The starting design is a 78-residue minibinder set against FlgN, a flagellar protein from Alphaproteobacteria.

Target sequence: MSLTIDAATARIVRELHASEATICDALVAASALMHSTALADSQFAEVPALKSQSALLHLNKMLSGLIEARGEALRAHSQLLDIGREMGATESPYCPPRNSLEAEQLQAA

Starting design: SKSLKELLEDAEELFEEASESDSGFVKIVGEAESAFLELLKRRREEGGDDNEVINRVVRIVATGFIAVLRELLDDDDD

This is the structural model for those sequences.
């Protein structure tokens, strides 16, 4: 058991949880803002319809980006769980090489 | 492209401008954006400012929030 390996594992787990929590908070906030924007637009009618439409389109683009970021975080989490199971389950010379699970491929997913 | 610090500073200026708007719609949007972005900034401080996923999320939100308020505060419609 190495202090360095245990510390790196603990940091990765904390960073995954922080990332997932932040994305969740952002999705909740963006959804609430879209709801509030649409509600205020219907109640006040102070802003030209084309401007309120543009604001909603920007919010939609933001939501799409957040959903994409969430997908990336979830895939990274799944890949780290797979690595943990492989490391815990094998002592054989056929231990999977690290090449197919590199973080760059996970980031691209 | 702007740094995340610059984006957050731009957003704060727009939040102040929105708070002084004659439009109740713009005030509500600006107040909500300010509260939500502050929550995300706290998450970033808690997770460390070197977390690329958190930094990307904050950038996405700040960019979208800025775009929304710039549209609503367009000076051509004063």
């Amino acid at each position: 058991m190495s202090l360095t390996i245990d510390a790196a594992t603990a940091r990765i787990v904390r960073e995954l949880h922080a990332s997932e929590a932040t994305i969740c908070d952002a999705l909740v906030a963006a959804s609430a803002l879209m709801h509030s924007t649409a509600l205020a637009d219907s109640q006040f009618a102070e802003v030209p319809a084309l401007k309120s439409q543009s604001a909603l389109l920007h919010l939609n683009k933001m939501l799409s980006g957040l959903i994409e970021a969430r997908g990336e975080a979830l895939r990274a989490h799944s890949q780290l769980l797979d690595i943990g199971r492989e490391m815990g389950a094998t002592e054989s010379p056929y231990c999977p090489p690290r090449n197919s699970l590199e973080a760059e491929q996970l980031q691209a997913a | 492209s702007k740094s995340l610090k610059e984006l957050l500073e731009d957003a704060e200026e727009l939040f102040e401008e929105a708070s002084e708007s004659d439009s109740g719609f713009v005030k509500i949007v600006g107040e909500a954006e300010s509260a939500f972005l502050e929550l995300l900034k706290r998450r970033r401080e808690e997770g460390g400012d070197d977390n690329e996923v958190i930094n990307r999320v904050v950038r996405i939100v700040a960019t979208g929030f800025i775009a929304v308020l710039r549209e609503l505060l367009d000076d051509d419609d004063d």

The binder lays its second and third helices along a largely helical face of FlgN. Its F25, F36, I54, I60, F65 and V68 supply nonpolar contacts, while its R43, D50, R56 and D77 form salt bridges. Every structure and every effect on binding described here is computed, not measured.

## Round 1: D77A

We begin in the binder's acidic tail, where D77 pairs with the target's K51, and swap it for alanine. Predicted binding is essentially unchanged, so we keep the starting design. A77 has no lasting target contact. The salt bridge appears dispensable, perhaps because a flexible tail does little to anchor the binder.

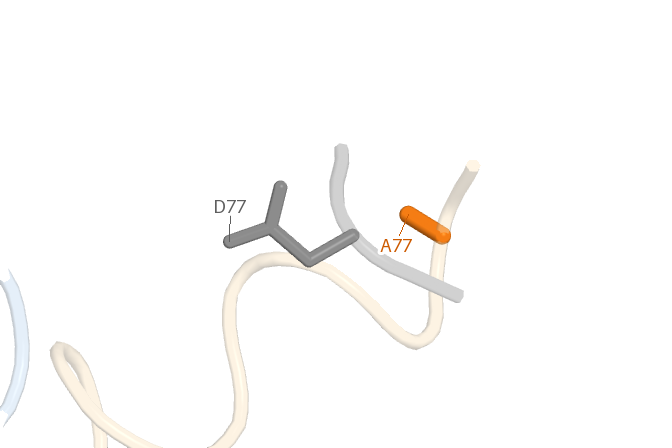
D77A, with the old binder overlaid on the new pose and no target residue near enough to draw; close-ups show old side chains in gray, new ones in orange and target residues in blue. Dashes in these pictures mark polar contacts in a single prediction; a bond that most other predictions lack is treated as absent in the text.

## Round 2: I60F+E71D

Both swaps fall in helix 3, where I60 rests against the target's M62, G65 and L66, and E71 against its S54. The predicted effect is strongly negative, and the pair is dropped. No reliable bound arrangement emerges. A phenyl ring might crowd the target helix, and aspartate is shorter and less helix-friendly than glutamate, but we cannot separate the two effects.

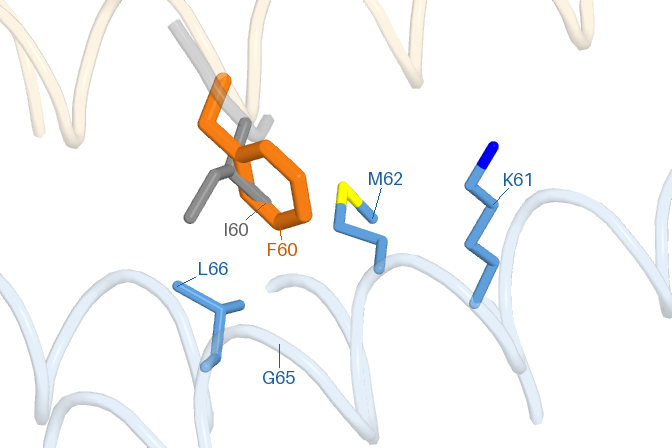
I60F beside the target's K61, M62, G65 and L66.

## Round 3: I28T+A32V

In binder helix 2, I28 leans on the target's F44, and A32 only grazes its L33. Swapping both is predicted to strengthen binding, and this becomes the running best. T28 makes no consistent contact, while V32 now packs against L33. Better coverage of that leucine is a plausible reason, though neither swap is tried alone.

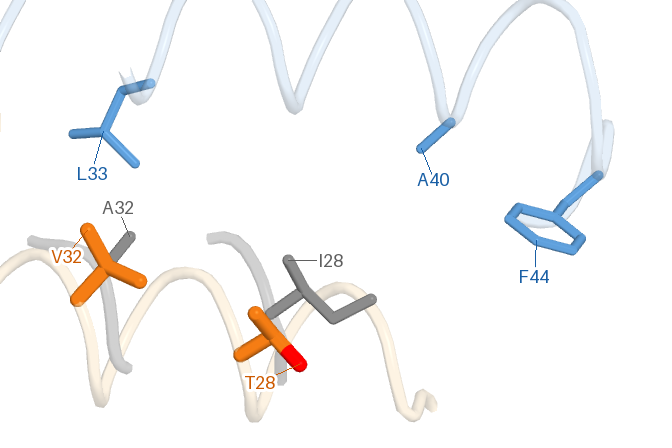
I28T+A32V with the target's L33, A40 and F44.

## Round 4: D74N

Back in the tail, D74 brushes the target's K51, and asparagine removes its charge. The design ranks about level with the running best, which stays. N74 makes a backbone hydrogen bond with K51, which seems to add little at this loose end.

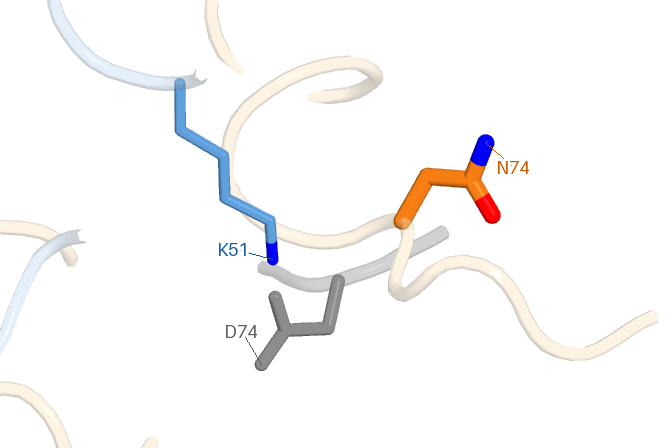
D74N next to the target's K51.

## Round 5: R56H

On binder helix 3, R56 lies against the target's A69 and forms a salt bridge with its E72. With histidine there, predicted binding hardly moves, and we keep arginine. H56 holds neither contact, which suggests that this charge pair is not essential.

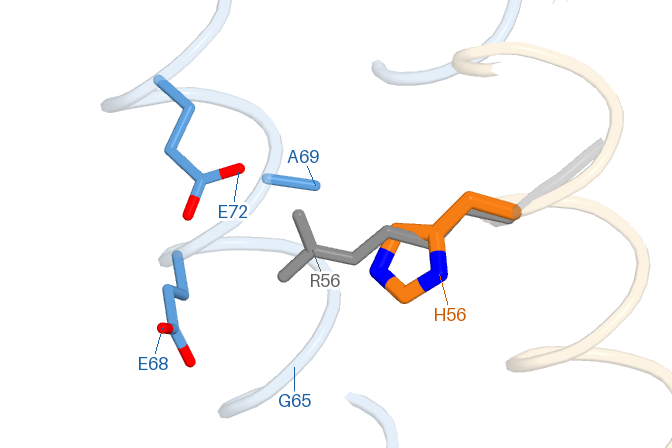
R56H facing the target's G65, E68, A69 and E72.

## Round 6: V53P+D78N

V53, early in helix 3, sits on the target's S19, while D78 ends the binder and has no regular partner. This pair of swaps ranks far lower and is discarded. The complex can no longer be placed with confidence. Proline lacks a backbone hydrogen-bond donor and could distort the helix, making it the likelier cause, though it is not isolated.

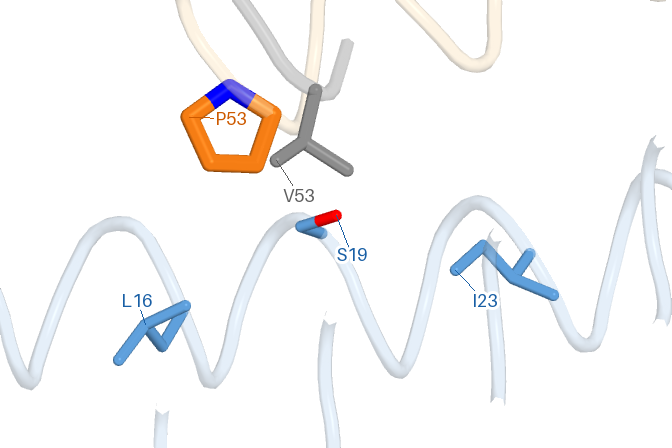
V53P near the target's L16, S19 and I23.

## Round 7: L72S+D74N

L72, at the end of binder helix 3, lightly touches the target's V47 and A55, and D74 skims its K51. Together the swaps are predicted to diminish binding, so neither is kept. S72 only grazes K51 and N74 has no stable contact, although the binder's E71 gains hydrogen bonds to the target's S54 and H58. Since D74N alone was neutral, suspicion falls on losing leucine's nonpolar bulk.

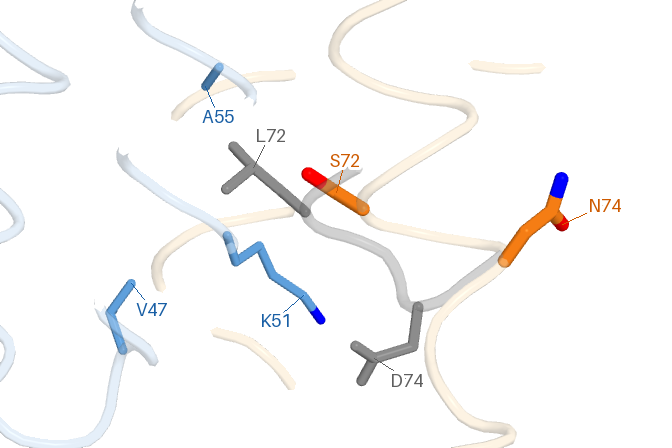
L72S+D74N with the target's V47, K51 and A55.

## Round 8: V29I

In the running best, V29 on helix 2 just reaches the target's L33. Isoleucine adds one carbon. The design is predicted to bind more tightly, and we carry V29I forward with I28T+A32V. I29 now packs against L33, so the extra reach probably closes a gap between nonpolar surfaces.

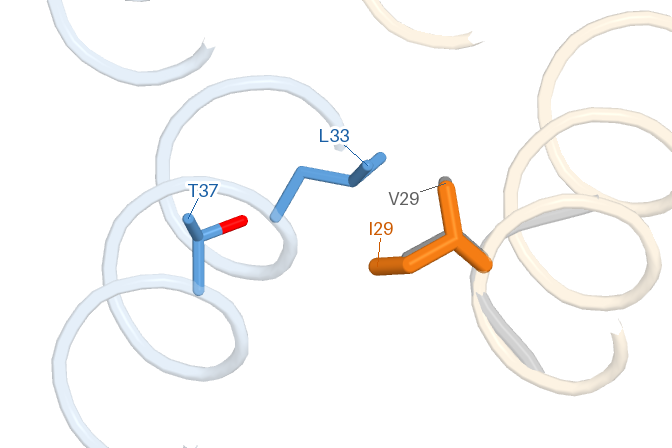
V29I alongside the target's L33 and T37.

## Round 9: V68T

On binder helix 3, V68 nestles against the target's A55 and L59. Threonine keeps the shape but trades a methyl for a hydroxyl. The predicted effect is negative, and valine stays. T68 makes only glancing contact with the target's A55, H58 and L59. A hydroxyl probably gives up water here with little in return.

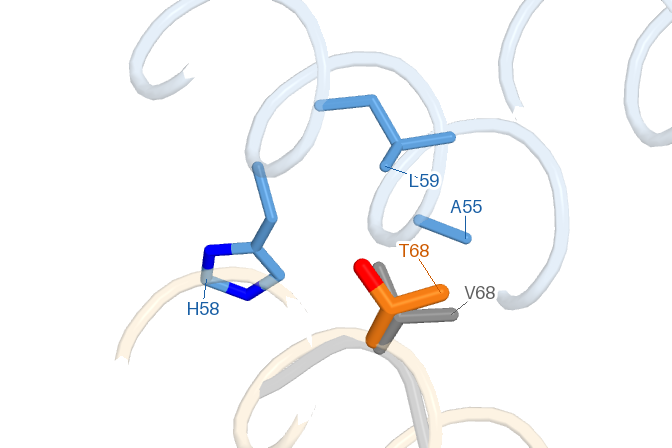
V68T opposite the target's A55, H58 and L59.

## Round 10: R43K

R43, on binder helix 2, runs along the target's A21, T22 and D25 and forms a salt bridge with that aspartate. Lysine in its place is predicted to weaken binding and is not adopted. K43 keeps the bridge but lets go of A21 and T22, and the binder's N51 loses a hydrogen bond to the target's E15 backbone. Charge alone seems insufficient, and arginine's broad, flat tip may cover this surface better.

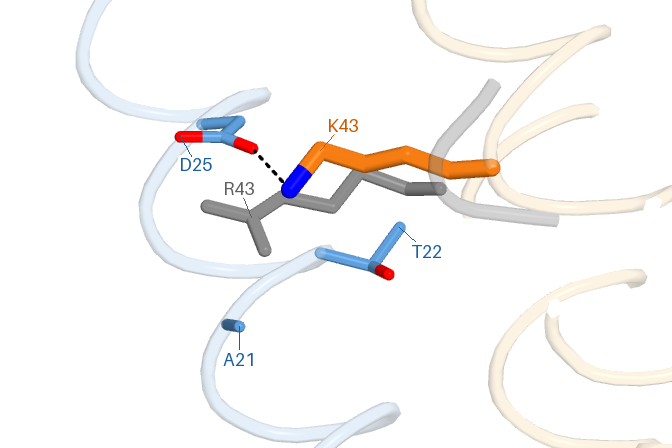
R43K with the target's A21, T22 and D25.

## Round 11: R43K+N51H

Here the swap of R43, the partner of the target's D25, is joined by one in the loop before helix 3. There N51 hydrogen-bonds to the target's S19 and E15 backbone. The combination ranks much lower, leaving the running best in place. K43 still bridges to D25, but H51 merely rests on E15, with both hydrogen bonds gone. The drop exceeds that of R43K alone, suggesting that histidine adds a cost.

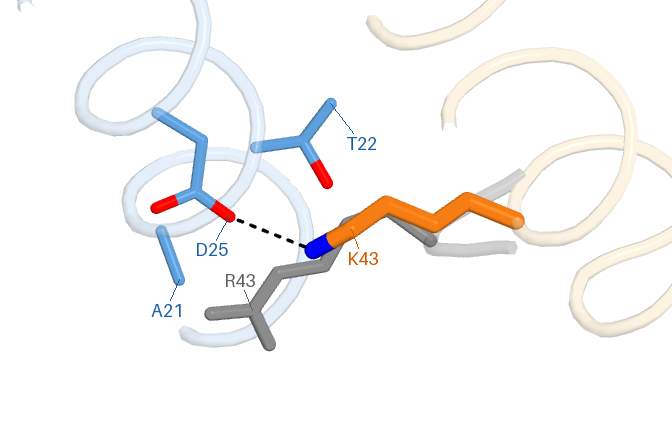
The R43K swap of this pair, with the target's A21, T22 and D25.

## Round 12: N51H

Now only N51 changes, the binder's link to the target's E15 and S19. The design is predicted to bind far more weakly, so asparagine stays. H51 retains the hydrogen bond to the E15 backbone but loses the one to S19, and the binder's I54 also slips off that serine. Both histidine variants lack the S19 bond, so a compact amide probably fits where a ring cannot.

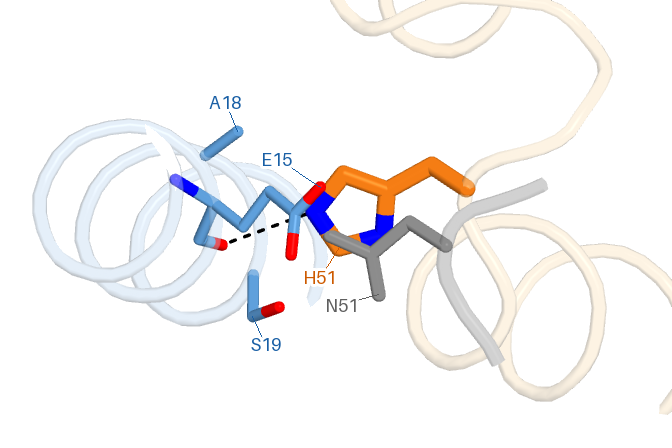
N51H near the target's E15, A18 and S19.

## Round 13: V68T+D75L

V68, which contacts the target's A55 and L59, becomes threonine again, and the unengaged tail residue D75 becomes leucine. The pair is predicted to diminish binding and is set aside. L75 finds no lasting partner, while T68 this time keeps valine's contacts. Both threonine designs rank lower despite different packing, which points to polarity as the problem.

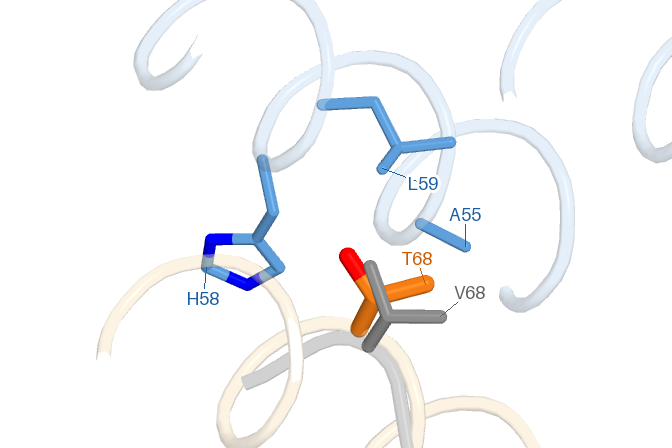
The V68T swap of this pair, with the target's A55, H58 and L59.

## Round 14: R56A

We return to R56, which meets the target's A69 and E72, and trim it to alanine. This ranks lower, and arginine remains. A56 has no persistent target contact, but neither did histidine, which was tolerated. The contacts do not explain the difference, though side-chain size may matter.

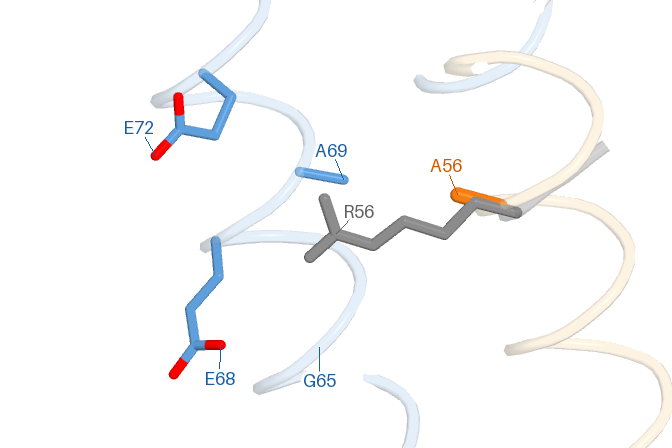
R56A facing the target's G65, E68, A69 and E72.

## Round 15: F65I

F65, midway along binder helix 3, presses on the target's L33 and M62. Replacing it with isoleucine is predicted to boost binding, and the swap joins the running best. I65 itself only brushes M62, but the binder's F36 gains contacts with the target's A26, A30 and M62 while leaving the target's A32. The smaller side chain probably gives that neighboring ring room to settle.

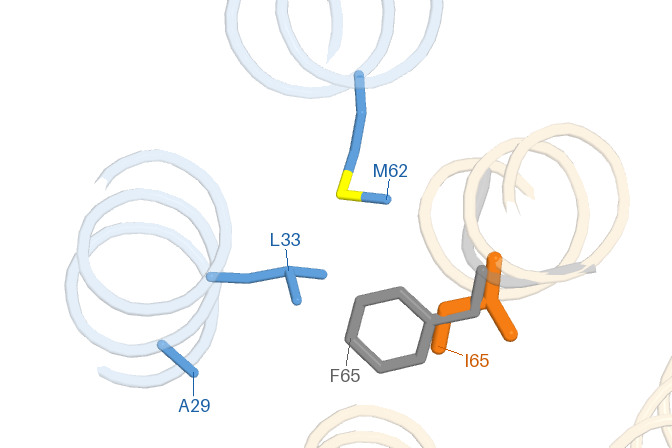
F65I with the target's A29, L33 and M62.

## Round 16: G24P

G24, at the start of binder helix 2, is in faint contact with the target's E46. Proline makes no appreciable difference to predicted binding, and glycine stays. P24 is just as marginal a contact, although the binder's F25 now packs against E46. A helix's first position can often accept proline, which may explain the tolerance.

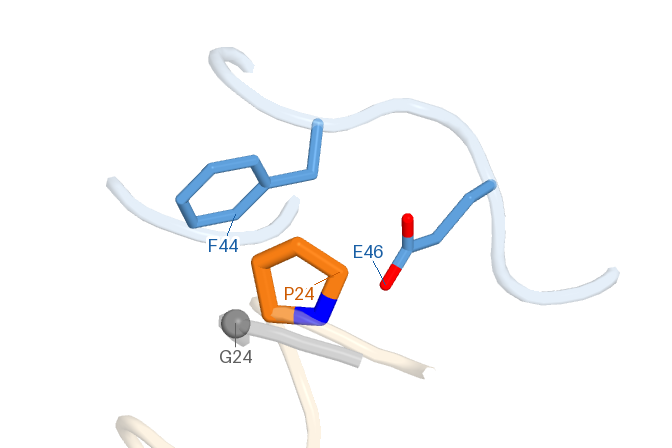
G24P beside the target's F44 and E46.

## What the predictions favor

The best design overall carries I28T+V29I+A32V+F65I. It ranks far higher than the start, with a confidently predicted interface.

Final design: SKSLKELLEDAEELFEEASESDSGFVKTIGEVESAFLELLKRRREEGGDDNEVINRVVRIVATGIIAVLRELLDDDDD

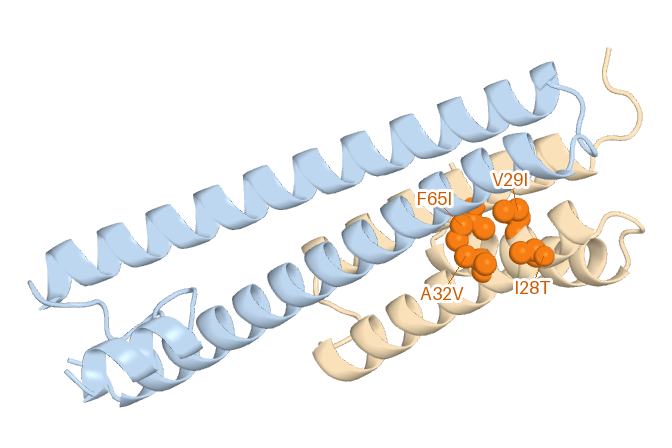
The whole final complex, with the target in pale blue, the binder in pale orange and side chains that differ from the start as orange spheres.

The predictions favor a nonpolar center that fits closely without crowding. The binder's I29 and V32 cover the target's L33, and isoleucine at binder position 65 appears to leave space for F36 against the target's A26, A29, A30 and M62. Binder position 68 prefers valine to threonine over the target's A55 and L59, and leucine looks worth keeping at 72. The binder's F25, I54 and I60 extend the packing, though none is tested alone.

Among the binder's polar contacts, the predictions favor asparagine at 51 for the target's S19 and arginine at 43 for its T22 and D25. Binder position 56 accepts arginine or histidine better than alanine, while the tail charges at 74 and 77 seem optional. Avoid histidine at 51, lysine at 43 and added polarity at 68, and treat I60F and V53P with caution, since each belongs to a pair that leaves no credible modelled complex.